# A nanobody against a carboxymuconolactone decarboxylase-like protein

The surface this nanobody covers is mostly helical, with a short loop at the target's N-terminus, and it mixes hydrophobic side chains with acids, bases and histidines. It belongs to a bacterial carboxymuconolactone decarboxylase-like domain-containing protein. All structures and binding effects described here are computed predictions, not laboratory measurements.

Target sequence: MDDLHEIFTVFKKDFPEIYQGHEALGKKIHEEGGPLPEKVRWLVKLAVSGACRHALALETHIVKARKAGATEAEIKHTLLLIIQTAGFPTFMEAYSTYKRMT

Starting nanobody: EVQLVESGGGVVQPGGSLRLSCAASGFTIREYYLYWYRQAAGIERELIASIYIGGRTKYVDSVKGRFTISRDNSENTMYLQMNSLRAEDTGLYYCAALFADPSDFGQPTIYWGQGTLVTVSS

The two are predicted to dock like this:
Amino acid sequence: MDDLHEIFTVFKKDFPEIYQGHEALGKKIHEEGGPLPEKVRWLVKLAVSGACRHALALETHIVKARKAGATEAEIKHTLLLIIQTAGFPTFMEAYSTYKRMT
Amino acid sequence: EVQLVESGGGVVQPGGSLRLSCAASGFTIREYYLYWYRQAAGIERELIASIYIGGRTKYVDSVKGRFTISRDNSENTMYLQMNSLRAEDTGLYYCAALFADPSDFGQPTIYWGQGTLVTVSS
């Protein structure tokens, strides 16, 4: 079973210093990288994960966007922006993921 | 206060069925990856079923077709329906909830239940 929880646990066990470095980098990017408010950062991140076809990350980023105050309309608009840069089939995959979460 | 409480374990004959429940408090289960683990005596805890935030499910081969993971977001409860039970299904069953971002930062948060015992014996 190639579950996300299992592989993440294996990664953390196999490469603890790399995991800690990755964690620290992400925190620094979000807290020190610039002025974007939390809602905007998670809308951008869900567009990126959707465009990259990373469905599990997209699910998590949608949850984080909602927690940061993003409306359903804002999330849908963000997904639409994928179309002209990454393609309509890529958008449709991301939108299918979003619809399963409604 | 965050809590997961399993229930529904018991003694059952081979071929029988049980439904396990995992009631959550202190957080919203629809925002978490949800899991069932089992642990037989002398063996490490094994992941047997998952339900993702988006609703996709996965199973280890030994339970596929016999066990079904599900959730009821309005009751904040996850379930494991176990059919066609076998002696090798005997063990302590744990539910778990994980929030992790595999593409970003944030300490993963995992919550565990206390376990509920399933015994399959004639």

Numbering runs sequentially along each chain and follows no antibody scheme. Each step mutates the parent sequence, meaning the best design so far, and is compared with it. Target residues are labelled as such; all others are the nanobody's.

## Step 1: Phe105 to Ile

Changing Phe105 to Ile in CDR3 has a neutral predicted effect and is not kept. The ring lies against target Glu23, Gly26, Lys27 and His30, whereas isoleucine meets target Phe11, Tyr19 and His22. The loop seems to exchange one patch for a comparable one.

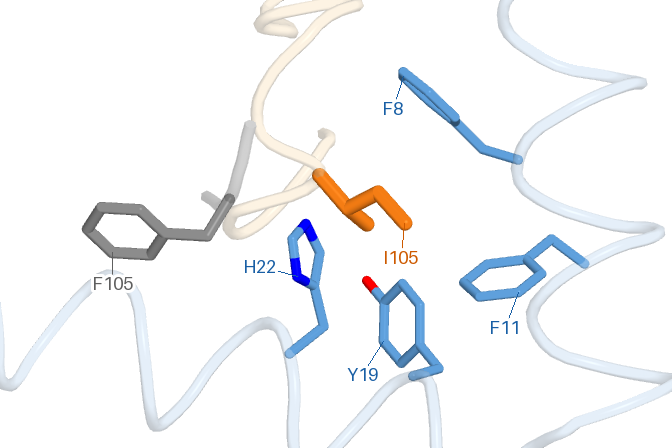
Phe105 (gray) to Ile (orange), with the old binder laid onto the new pose and target Phe8, Phe11, Tyr19 and His22 in blue. Throughout, dashed lines are the polar contacts of just the one model drawn; the discussion ignores those that don't recur across predictions.

## Step 2: Arg30 to Glu

For Arg30 to Glu in CDR1, the predicted effect is negative. Arginine sits near target Arg66, so reversing its charge might relieve repulsion, yet the variant cannot be placed reliably. The contacts do not explain why.

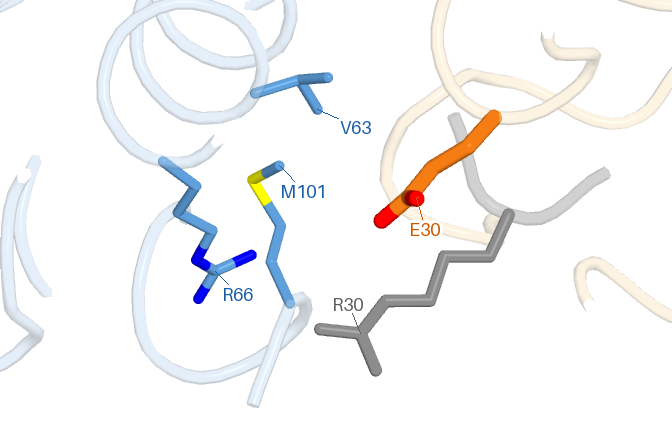
Arg30 to Glu, with target Val63, Arg66 and Met101.

## Step 3: Glu31 to Asp, Asp104 to Ser, Phe105 to Tyr, Pro108 to Gly

Together, Glu31 to Asp, Asp104 to Ser, Phe105 to Tyr and Pro108 to Gly leave the prediction about level, and the parent sequence stays. Position 31 in CDR1 loses its salt bridge to target Lys67, and position 104 in CDR3 its bridge to target Lys45. Tyr105 moves to target Ala57, and position 108 leaves target Phe8. Why these losses cost so little is unclear.

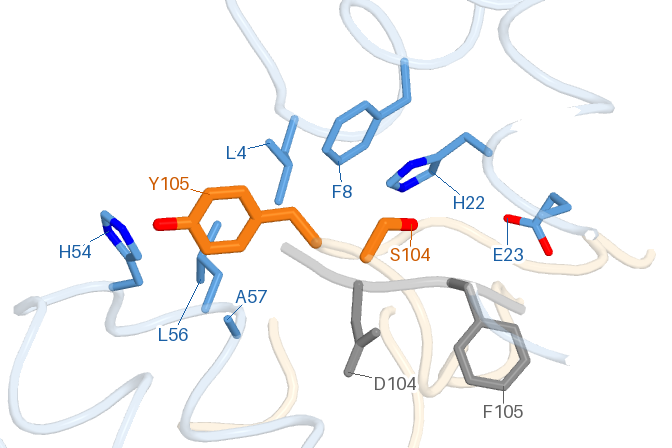
Phe105 to Tyr and Asp104 to Ser, with the old binder laid onto the new pose, and target His22, Glu23 and Ala57.

## Step 4: Gly54 to Ala

Gly54 to Ala in CDR2 has a strongly positive predicted effect and enters the parent sequence. Alanine keeps the backbone hydrogen bond to target Glu59, adds packing there, and gains a backbone bond to target Arg100. Ile53 also bonds to target Glu59, and Arg56 no longer crowds the like charge of target Arg100. The methyl group may both fill space and steady the turn.

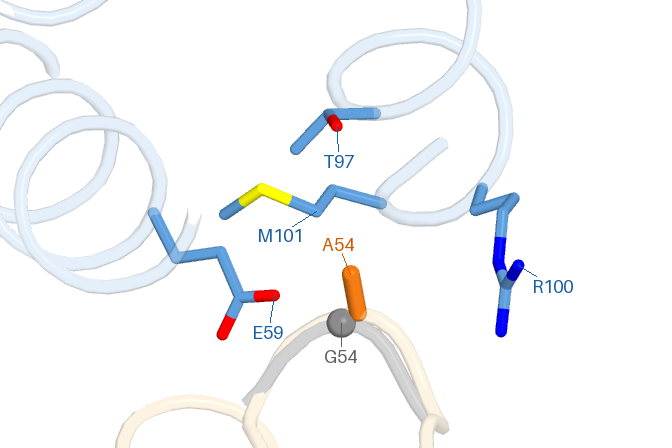
Gly54 to Ala, with target Glu59, Thr97, Arg100 and Met101.

## Step 5: Ile53 to Ser

The predicted effect of Ile53 to Ser in CDR2 is strongly negative. Isoleucine rests against target Glu59, Val63 and Met101, but with serine no dependable pose emerges. A small polar group probably cannot replace this hydrophobic anchor.

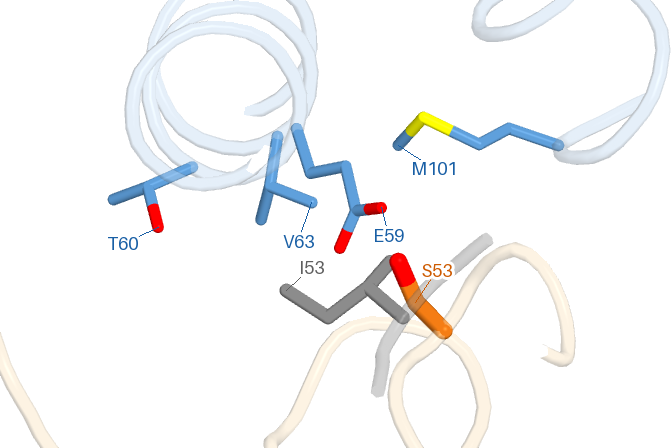
Ile53 to Ser, laid onto the earlier pose, with target Glu59, Val63 and Met101.

## Step 6: Gly106 to Gln

Gly106 to Gln in CDR3 makes little predicted difference and is set aside. A backbone hydrogen bond to target Glu23 gives way to a bond from glutamine to target Lys64, apparently an even trade.

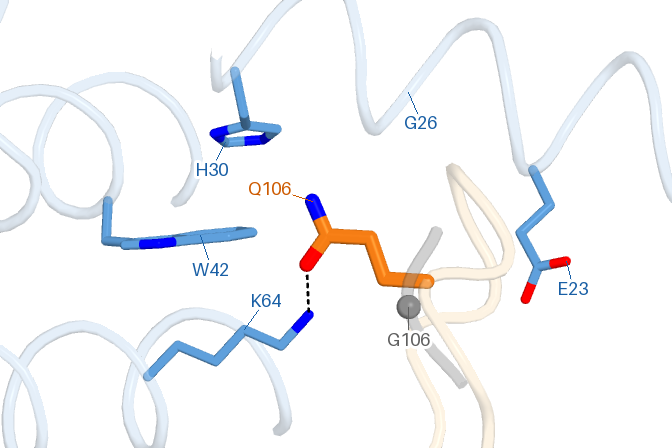
Gly106 to Gln, with target Glu23, His30 and Lys64.

## Step 7: Phe99 to Asp

With Phe99 to Asp in CDR3, the predicted effect is neutral, so phenylalanine stays. Its ring covers target Val63 and Lys64, while aspartate finds no consistent partner. Either that packing matters little or new contacts compensate, such as Tyr37 against target Glu6.

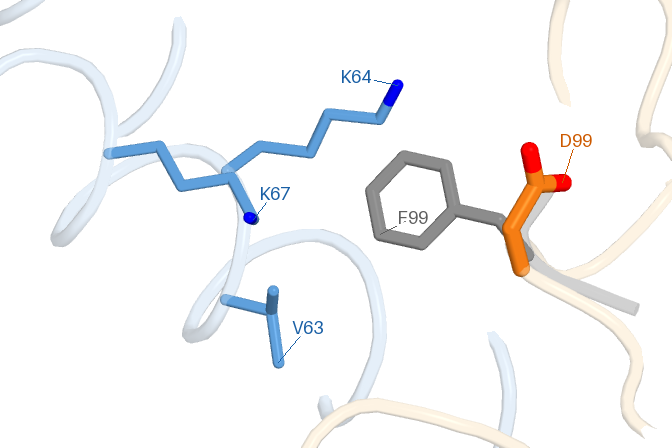
Phe99 to Asp, with target Val63, Lys64 and Lys67.

## Step 8: Tyr52 to Ile

Mutating Tyr52 to Ile in CDR2 has a negative predicted effect. Both side chains reach target Leu56, but only tyrosine hydrogen-bonds to target Asp3. A new salt bridge from Lys58 to target Asp2 appears insufficient to offset losing the ring and its hydroxyl.

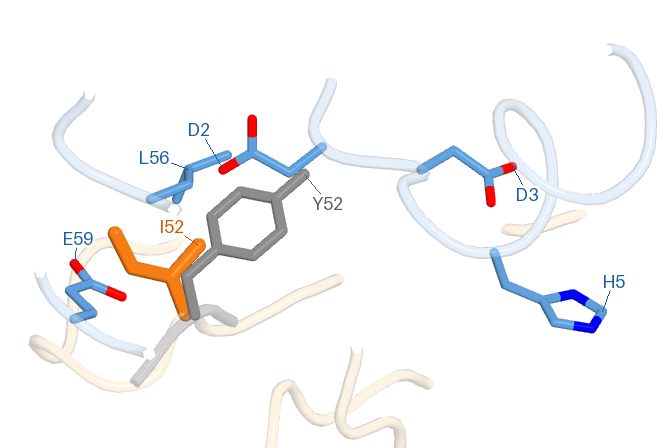
Tyr52 to Ile, with target Asp2, Asp3 and Leu56.

## Step 9: Tyr35 to Asn, Tyr52 to Glu, Ala54 to Trp, Pro102 to Ser

Combining Tyr35 to Asn, Tyr52 to Glu, Ala54 to Trp and Pro102 to Ser gives a strongly negative predicted effect. The original residues, spread across the CDRs, engage target Asp3, Phe8, Leu56 and Glu59, among others; the variant's placement is uncertain. Glutamate may repel target Asp3, or tryptophan may be too bulky, but no single mutation can be blamed.

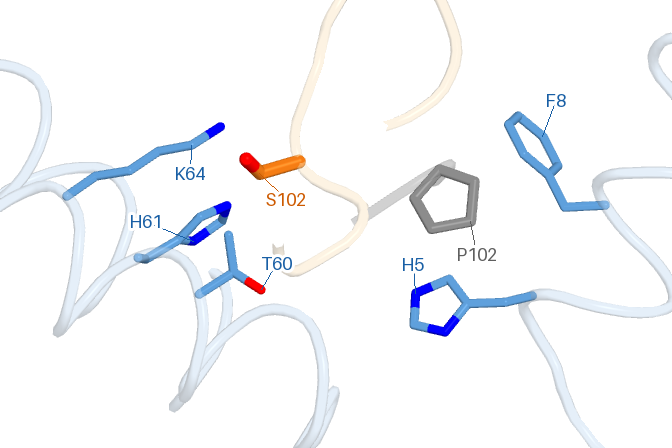
Pro102 to Ser, laid onto the earlier pose, with target His5, Phe8 and Thr60.

## Step 10: Tyr59 to Leu

Tyr59 to Leu in CDR2 is predicted to be neutral and is not adopted. Tyrosine only grazes target Met1 and leucine makes no lasting contact, suggesting a peripheral position.

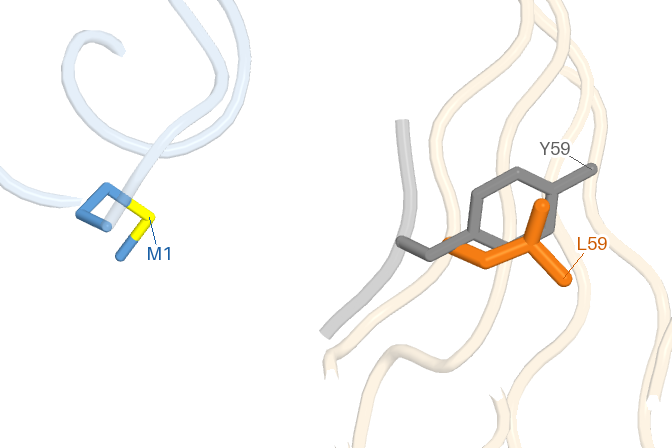
Tyr59 to Leu, with target Met1.

## Step 11: Tyr33 to Phe

For Tyr33 to Phe in CDR1, the predicted effect is strongly positive, and the mutation carries forward. Removing the hydroxyl gives up hydrogen bonds to target Thr60 and the backbone of target Leu56. The ring stays on that leucine and trades target His5 for target Leu4, which Leu98 now also touches. This leucine patch plausibly prefers a nonpolar ring, since burying a hydroxyl can cost more than its bonds repay.

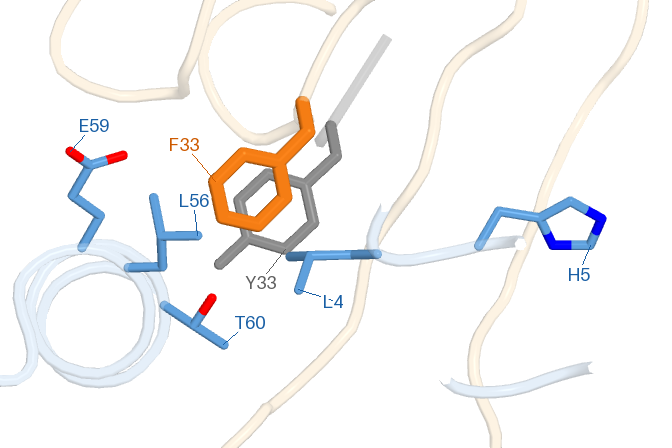
Tyr33 to Phe, with target Leu4, His5, Leu56 and Thr60.

## Step 12: Arg30 to Asn, Phe99 to Asp, Gly106 to Trp, Pro108 to Tyr

Arg30 to Asn, Phe99 to Asp, Gly106 to Trp and Pro108 to Tyr jointly have a positive predicted effect, and all join the parent sequence. Trp106 replaces glycine's backbone bond to target Glu23 with packing across target Gly26, Lys27 and His30. Tyr108 retains contact with target Phe8 and hydrogen-bonds to target His5. Asp99 swaps ring packing for a salt bridge with target Lys64, while position 30 loses its bond to target Met101. Broader aromatic coverage may help, but the credit cannot be divided; Asp99 alone is neutral in step 7.

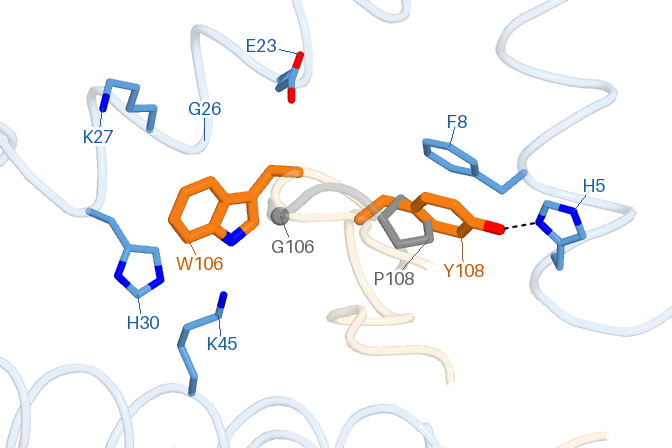
Gly106 to Trp and Pro108 to Tyr, with target His5, Phe8, Gly26, Lys27 and His30.

## Step 13: Tyr35 to His

A negative predicted effect follows from Tyr35 to His in CDR1. Tyrosine leans on target Asp3 and hydrogen-bonds to it, whereas histidine holds no stable contact, perhaps because it is shorter. Tyr37 switches to that aspartate, abandoning target Glu6.

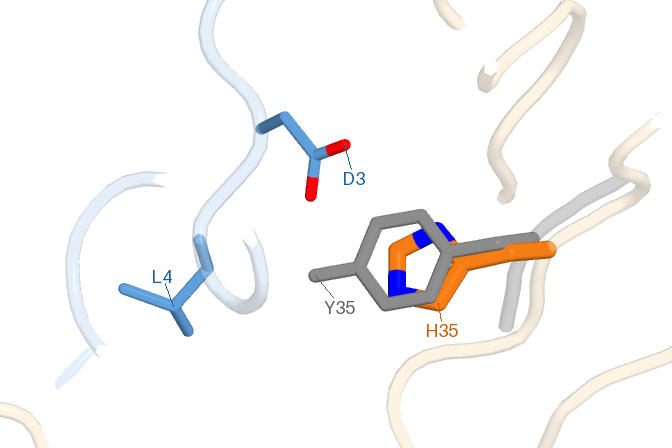
Tyr35 to His, with target Asp3 and Leu4.

## Step 14: Lys58 to Arg

Lys58 to Arg in CDR2 leaves the prediction essentially unchanged, so lysine remains. Both touch target Met1, and arginine adds a hydrogen bond to the backbone of target Asp2 and a salt bridge with target Asp3. Competition from water may cancel these gains.

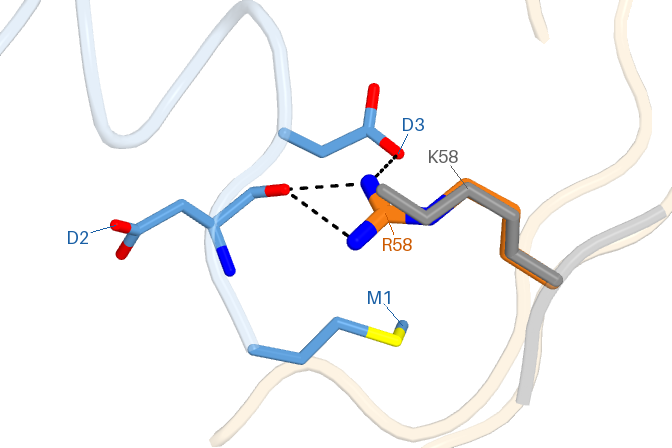
Lys58 to Arg, with target Met1, Asp2 and Asp3.

## Step 15: Pro102 to Asp

The predicted effect of Pro102 to Asp in CDR3 is negative. Proline nestles among target Leu4, Leu56, Ala57 and Thr60. Aspartate gains a backbone bond to that threonine, but both it and Phe33 lose target Leu4. A charge probably suits this largely nonpolar patch poorly.

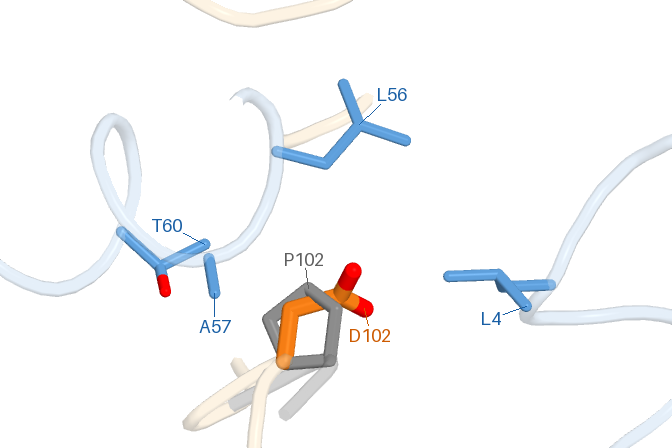
Pro102 to Asp, with target Leu4, Leu56, Ala57 and Thr60.

## Step 16: Ser103 to Gly

Ser103 to Gly in CDR3 has a negative predicted effect. Serine merely brushes target Ala57 and His61, and glycine only the former, so direct contacts explain little. Extra flexibility may unsettle the interface: Phe33 loses target Leu4, and Ser50 its bond to target Asp3.

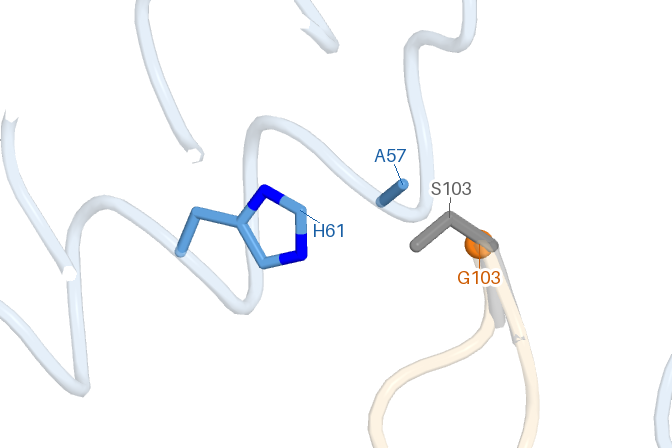
Ser103 to Gly, with target Ala57 and His61.

## Step 17: Ile53 to Val

Changing Ile53 to Val in CDR2 comes out negative in the prediction. Valine preserves the backbone bond and packing with target Glu59 but no longer reaches target Val63. As with serine, too little hydrophobic bulk is the likely cause.

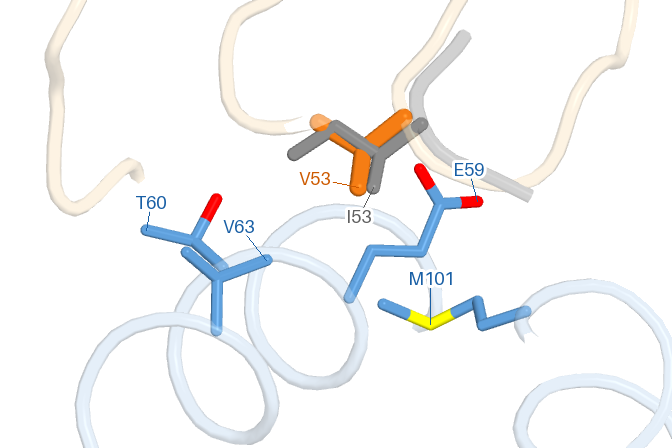
Ile53 to Val, with target Glu59, Val63 and Met101.

## Step 18: Ser50 to His

For Ser50 to His in CDR2, the predicted effect is negative. Serine hydrogen-bonds to target Asp3, while histidine only skims target Met1 and Asp3. Tyr52 also loses its hold on that aspartate, suggesting that the larger ring disrupts a close-fitting polar network.

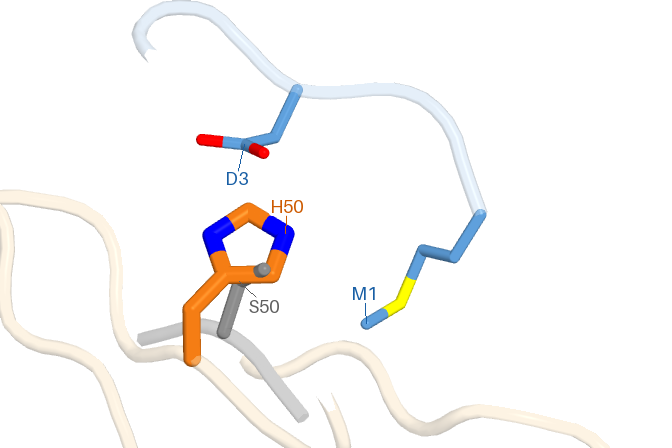
Ser50 to His, with target Met1 and Asp3.

## The resulting design

The best design is the one from step 12, carrying Arg30 to Asn, Tyr33 to Phe, Gly54 to Ala, Phe99 to Asp, Gly106 to Trp and Pro108 to Tyr. Its predicted binding is far better than that of the start, and its interface is modelled with confidence.

Final sequence: EVQLVESGGGVVQPGGSLRLSCAASGFTINEYFLYWYRQAAGIERELIASIYIAGRTKYVDSVKGRFTISRDNSENTMYLQMNSLRAEDTGLYYCAALDADPSDFWQYTIYWGQGTLVTVSS

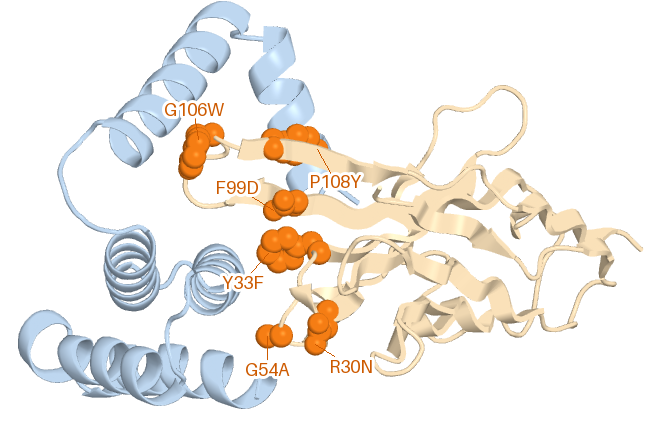
The whole final complex, with the target pale blue, the binder pale orange and side chains that differ from the start as orange spheres.

## What this target wants from a binder

The predictions favor nonpolar side chains over target Leu4 and Leu56: phenylalanine at binder position 33 and proline at 102. Beside target Glu59, they favor alanine over glycine at binder position 54, and isoleucine at 53, long enough to reach target Val63. Target Asp3 is best met by the hydroxyls of binder Tyr35, Ser50 and Tyr52.

In CDR3, Trp106 against target Gly26, Lys27 and His30, Tyr108 against target His5 and Phe8, and Asp99 opposite target Lys64 are supported only as a set with Asn30. Positions 58, 59 and 105 tolerate the substitutions tried.

The predictions argue against shrinking Ile53, putting an acid at position 30 or 102, placing glycine at 103, or replacing the hydroxyl-bearing residues around target Asp3.